# Mutating a nanobody against the SUI1 domain of translation machinery-associated protein 22

The target is the SUI1 domain of translation machinery-associated protein 22 from Scheffersomyces stipitis.

Target sequence: VLIKRIERNRRKHIISISGLEVFNIDMKKLAKTFASKFATGASVTKTADKKEEILVQGDVSDEAKEYIEKLL

Starting nanobody, numbered sequentially along the chain: QVQLQESGGGLVQPGGSLRLSCAASGFSYEIIYTSWVRQAPGEGREWVSSISVDDGYAYYDDSVKGRFTIARDNVKNTLYLLMDSLKSDDTAVYYCTTYVRDYRTGRKYNVWGQGTQVTVSS

A model of the two together, with the target as the first chain:
Amino acid sequence: VLIKRIERNRRKHIISISGLEVFNIDMKKLAKTFASKFATGASVTKTADKKEEILVQGDVSDEAKEYIEKLL
Amino acid sequence: QVQLQESGGGLVQPGGSLRLSCAASGFSYEIIYTSWVRQAPGEGREWVSSISVDDGYAYYDDSVKGRFTIARDNVKNTLYLLMDSLKSDDTAVYYCTTYVRDYRTGRKYNVWGQGTQVTVSS
């Protein structure tokens, strides 16, 4: 599982979460959970290599990591 | 500790408008972003919109884009949601939330208000 911070606009950060496919996790449900838990935008997108990632707006990488670790 | 108070909810006809407000009070925190989240009866919480405090960047769920406008008055510490073209699907309790950094502990967390009811019915 890889969690990356992506600087969108020098001051804005988006968190990219990838590598979850091997755990058979419903990516859309998880994105909805992050949106409600962190009260921010979260969506599933496809990368250039046809893998899925969850994009979460805001600097919440530590909080997202904690939640994913509890799922595993 | 941050305290949040929502107001402005009510009953409105489809196609109508409402303006929600959320006043924030308290000390020893930095507001990072602030948001509206709604919950319809029997449903989970659904994120609606957020605004970043440092640069005013606003973002919206697709279901409300073009109809809702989020704004913040930094002097009054008040968050607004201007809701236009309301539909029955918008009926929900609307919660104000604020993501803060507590200066005393360095912890980051969301604080939630108690909610205000919006009902869209003919």

All structures and binding effects described here are computed predictions, not measurements.

1. For N110V, in CDR3, predicted binding to the target is steady. The binder's N110 only grazes target K37, F38 and A39, whereas valine rests against F38. Meanwhile, binder S35 and W47 lose packing around target A39, which may offset the new nonpolar contact. The starting design remains the running best.

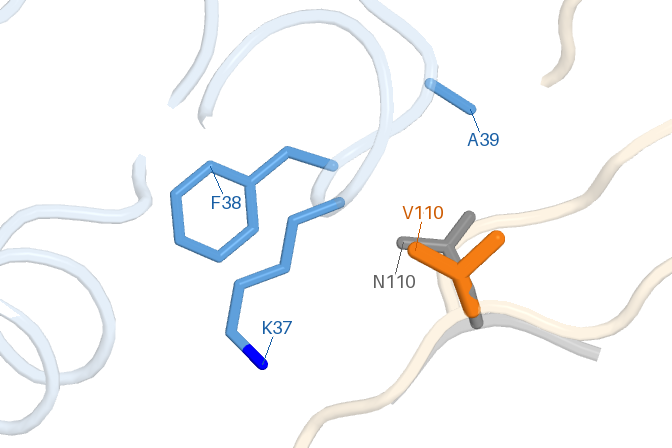
N110V beside target K37, F38 and A39, with the old side chain gray, the new one orange and target residues blue. Only one of the repeated predictions is pictured each time, with dashes for its possible hydrogen bonds; only those that persist from model to model count as bonds in the text.

2. Y99R, in CDR3, is evaluated for its effect on binding, and the prediction is favorable. Tyrosine lies against target V60 and hydrogen-bonds to E63. Arginine keeps that packing and forms a salt bridge with E63, suggesting that a long, positive side chain suits this acidic patch. The mutation is carried forward.

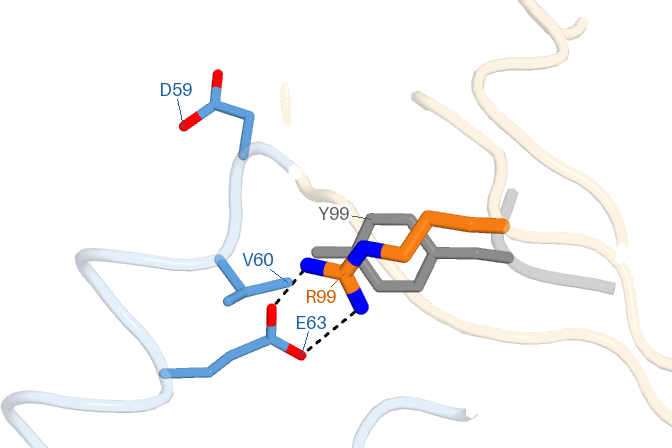
Y99R with target D59, V60 and E63.

3. The CDR2 pair Y57K and Y59T is predicted to make a worse binder. Y57 only brushes target K12, and the lysine replacing it puts a positive charge near target R8. Threonine gives up Y59's hydrogen bond to target T40 and its packing against T40, G41 and Q57. Repulsion, lost packing or both may outweigh a new salt bridge from binder D54 to target R11. The pair is dropped.

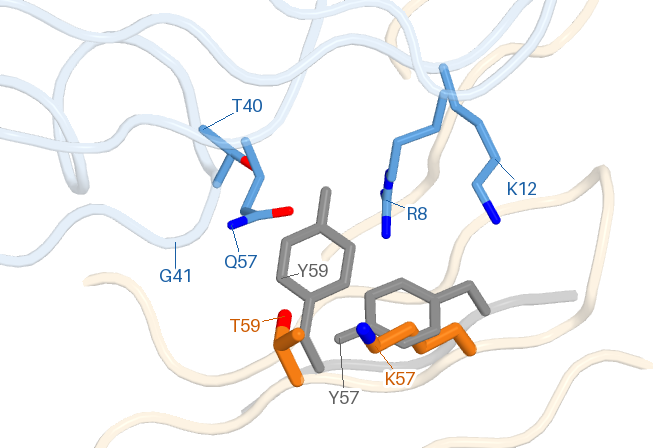
Y57K and Y59T with target R8, K12, T40, G41 and Q57.

4. When it comes to I32Y in CDR1 and S52N in CDR2, modelled binding gets better. Neither original residue holds a stable contact. Now Y32 lies against target R11 and D59, while N52 hydrogen-bonds to the R11 backbone and packs against K12. Binder E30 and I31 also engage target R10 and R11, respectively. The pair appears to secure this basic stretch, and both mutations are kept.

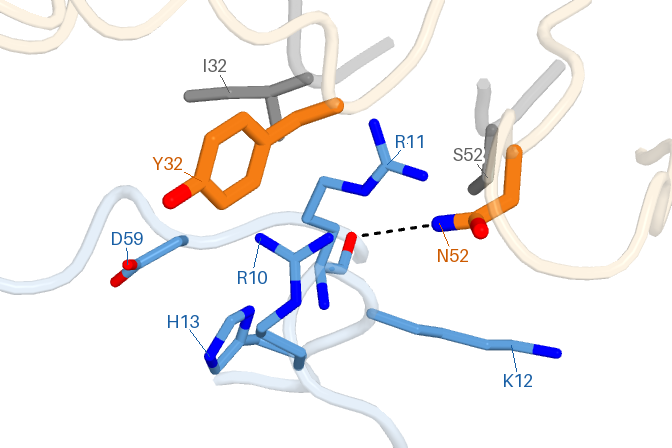
I32Y and S52N with target R10, R11, K12 and D59.

5. Engineered into the running best, the reversion R99Y is predicted to loosen binding. Arginine's salt bridge with target E63 and hydrogen bond to the D59 backbone give way to a hydrogen bond with E63 and packing against V60. Binder E30 and I31 also release target R10 and R11. This supports the inference from variant 2, and R99 stays.

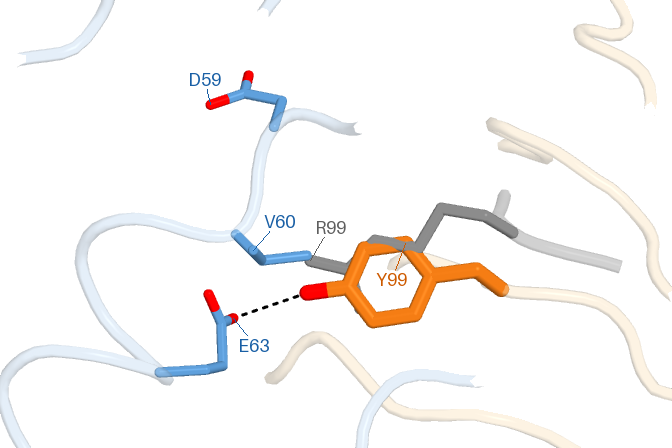
R99Y with target D59, V60 and E63.

6. The model suggests that V53N and Y59K in CDR2, together with R99Y, leave affinity far lower than before. In the running best, V53 skims target R11, Y59 hydrogen-bonds to target T40, and R99 pairs with target E63. The variant cannot be placed reliably on the target, so no new contacts explain the size of the loss. It is discarded.

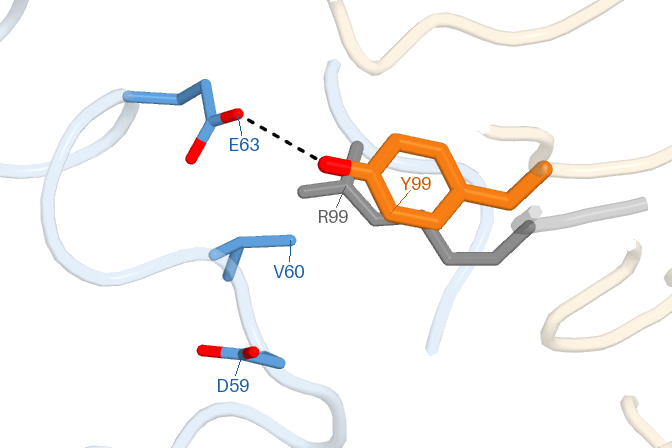
R99Y, one of this variant's mutations, with target D59, V60 and E63.

7. For I31Y, in CDR1, computed binding is about the same. Either residue hydrogen-bonds to target R11 through its own backbone, which probably explains why the side chain matters little. The running best keeps I31.

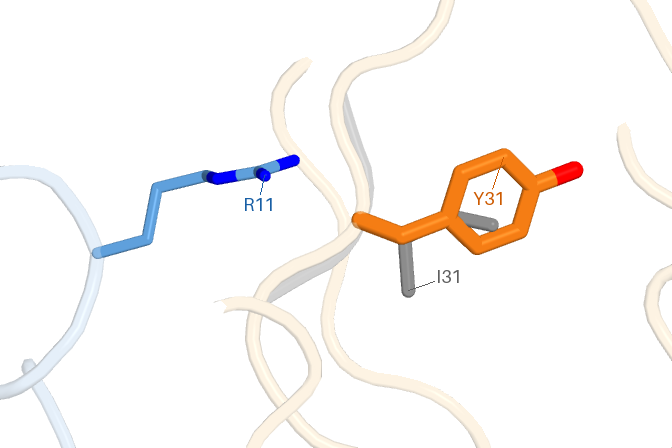
I31Y with target R11.

8. S35W in CDR1, D55W in CDR2 and R99K are evaluated together, and the binding prediction is strongly unfavorable. Beforehand, S35 hydrogen-bonds to the backbone of target A39, while D55 and R99 form salt bridges with target K12 and E63, respectively. No dependable complex emerges afterward. Tryptophan may be too bulky at position 35, but the three effects cannot be separated. None is kept.

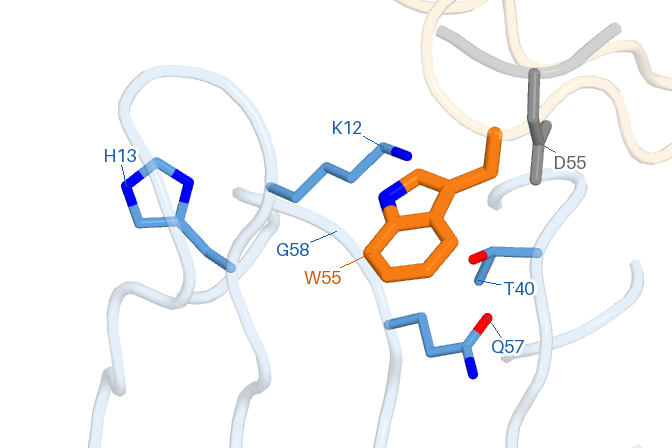
D55W with target K12, H13, T40 and Q57, the old binder laid onto the new pose.

9. Y32L with the CDR3 mutation K108R is expected to give a worse binder. Arginine retains lysine's salt bridge to target D59 and adds one to D62. Leucine, however, loses tyrosine's packing against target R11 and D59, and binder E30 and I31 disengage from target R10 and R11. The aromatic ring may help seat CDR1, although its effect is not isolated. The running best is unchanged.

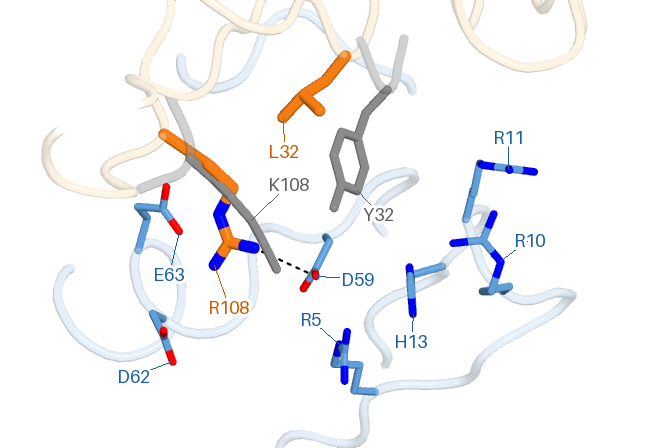
Y32L and K108R with target R10, R11, D59 and D62.

10. With T34M in CDR1 and T97V in CDR3, predicted binding gets better. Position 34 makes no lasting target contact in either form, and valine sits against target A39 as threonine does. The contacts do not explain the gain, though a more hydrophobic neighbor for A39 or better internal packing could contribute. Both mutations are carried forward.

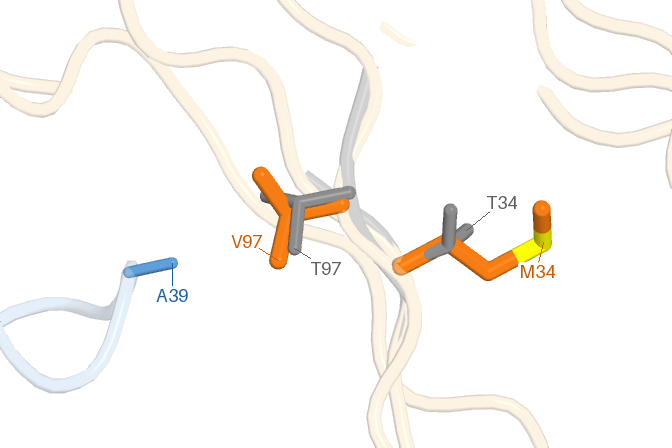
T34M and T97V with target A39.

11. Introduced into CDR2 of the running best, D54E loosens modelled binding. Both acids pack against target N9 and R11, hydrogen-bond to the R11 backbone and pair with its charge. Elsewhere, binder E30 loses its salt bridge with target R10, so the cost of the longer side chain may be indirect. The variant is set aside.

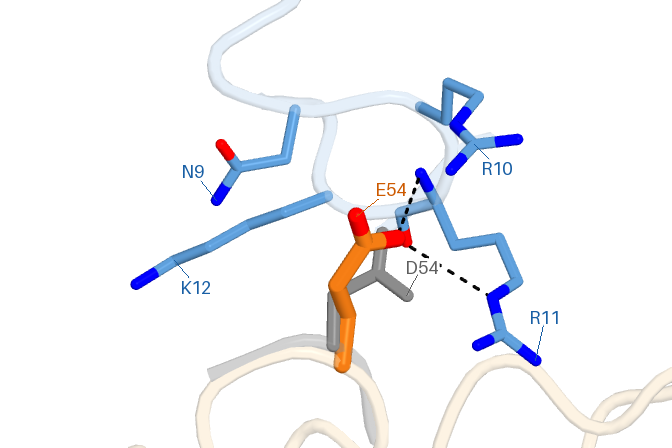
D54E with target N9, R10, R11 and K12.

12. The model suggests that S35V, V53Q and D55E leave affinity much lower than before. They replace binder residues that hydrogen-bond to target A39, lightly touch R11 and pair with K12, respectively. Valine lacks serine's hydrogen-bonding hydroxyl, but without a trustworthy bound structure the cause remains open. All three are dropped.

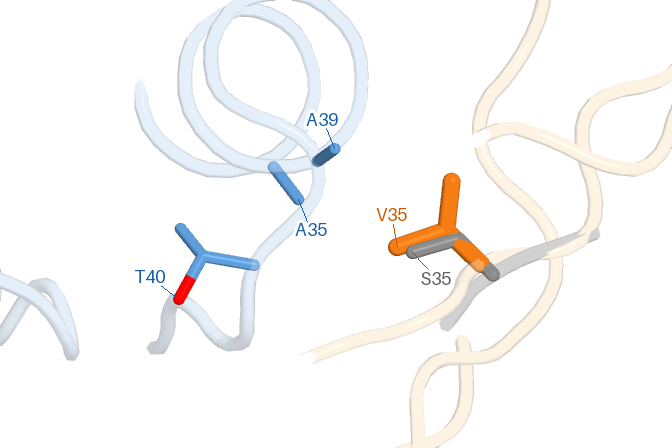
S35V with target A35, A39 and T40, the old binder laid onto the new pose.

13. For I31Y and D54E combined with the CDR2 mutation G56D, predicted binding is higher. Y31 keeps the backbone hydrogen bond to target R11, and E54 keeps the salt bridge to R11 but loses the bond to its backbone. Position 56 has no stable target contact before or after, while binder R99 gains packing against target V60. Since I31Y alone is neutral and D54E alone unfavorable, G56D or the combination may adjust the loops, though the contacts do not show how. All three are kept.

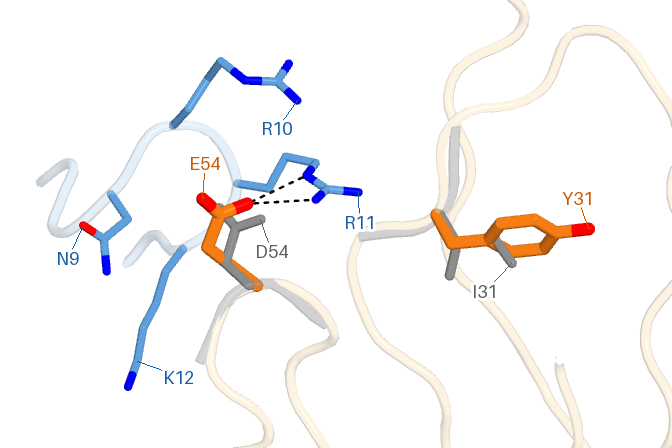
I31Y and D54E with target N9, R10, R11 and K12.

14. The reversions N52S, D56G and V97T are evaluated together, and the computed effect on binding is strongly unfavorable. Serine lacks asparagine's hydrogen bond to the target R11 backbone and scarcely reaches K12. Binder Y31 loses its hydrogen bond to target R11, and E54 its salt bridge. Contacts at positions 56 and 97 are unchanged, which points tentatively to position 52. The running best stands.

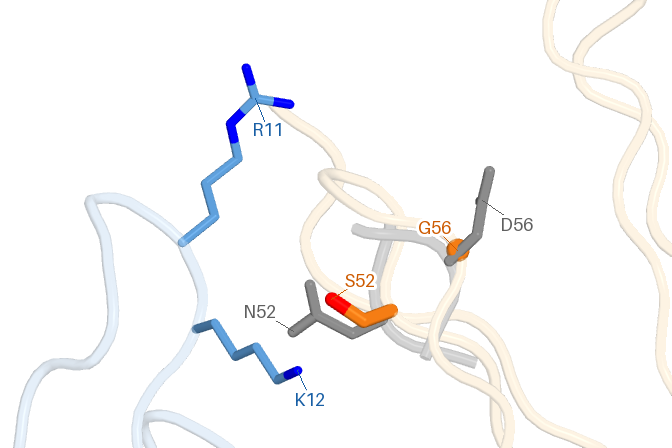
N52S and D56G with target R11 and K12.

15. Y32L with N52E is predicted to make a far worse binder. Glutamate forms salt bridges with target R8 and K12 but cannot donate asparagine's hydrogen bond to the R11 backbone. Leucine again loses contact with target R11, and binder E30, Y31 and Y33 shed contacts too. Added charge pairs apparently cannot replace a close fit to this loop. Neither mutation is kept.

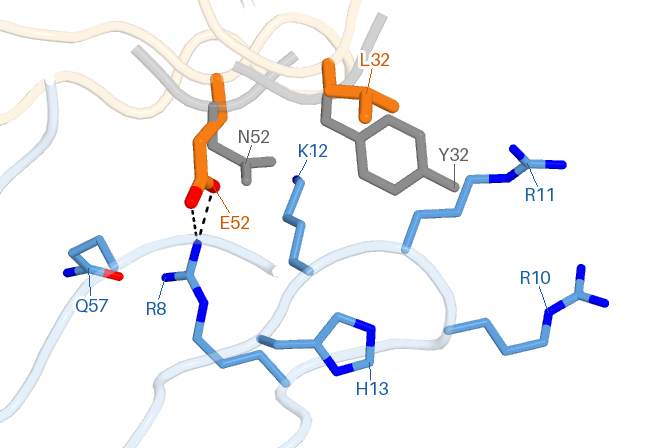
Y32L and N52E with target R8, R10, R11 and K12.

16. When it comes to Y59Q, modelled binding stays about where it is. Glutamine still lies against target Q57 but gives up tyrosine's hydrogen bond to T40 and its packing with G41. Those contacts may be dispensable, or offset by a new hydrogen bond from binder E54 to the target R11 backbone. Y59 is retained.

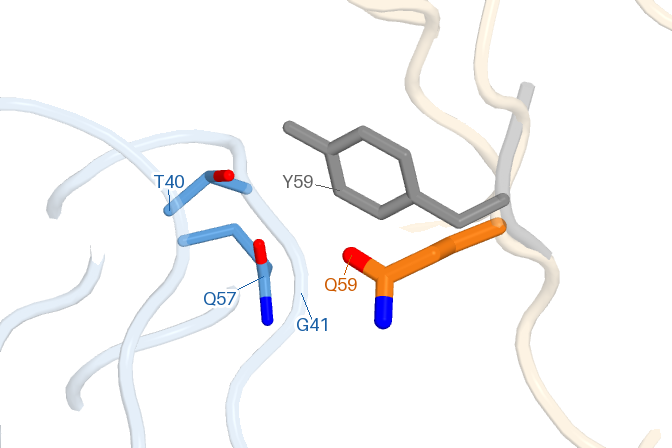
Y59Q with target T40, G41 and Q57.

The overall best is variant 13, which carries I31Y, I32Y, T34M, S52N, D54E, G56D, T97V and Y99R. It is predicted to bind far better than the starting design, and its interface is modelled with confidence.

Final sequence: QVQLQESGGGLVQPGGSLRLSCAASGFSYEYYYMSWVRQAPGEGREWVSSINVEDDYAYYDDSVKGRFTIARDNVKNTLYLLMDSLKSDDTAVYYCVTRVRDYRTGRKYNVWGQGTQVTVSS

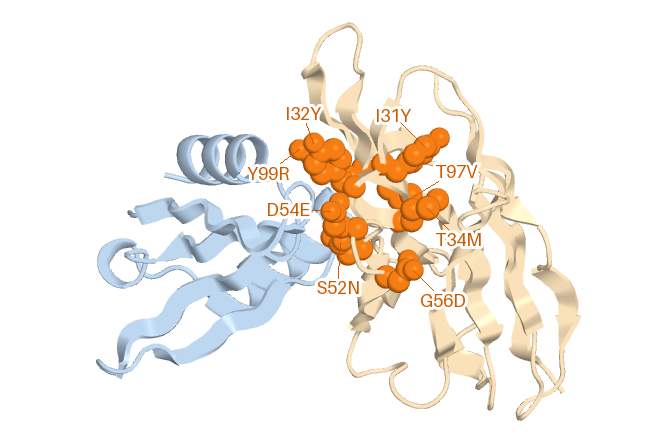
The final complex, with the target pale blue, the binder pale orange and side chains that differ from the start as orange spheres.

The predictions favor a binder that holds three regions of this target. At the basic stretch from R10 to K12, they favor aromatic Y32 paired with the hydrogen-bond donor N52, surrounded by the binder's acidic E30, E54 and D55. At target D59 and E63, they favor positive side chains, with arginine preferred to tyrosine at binder position 99 and K108 pairing with D59. Around target F38 to T40, the favored design uses the small hydroxyl residues S35 and S50 for backbone hydrogen bonds, and Y33, V37, W47 and V97 for packing.

Tyrosine at binder position 31, glutamine at 59 and valine at 110 are tolerated. The predictions disfavor D54E alone, along with combinations that replace Y32, S35 or N52 or put lysine at 57 or 59, although no single mutation in those combinations can be blamed for the whole loss.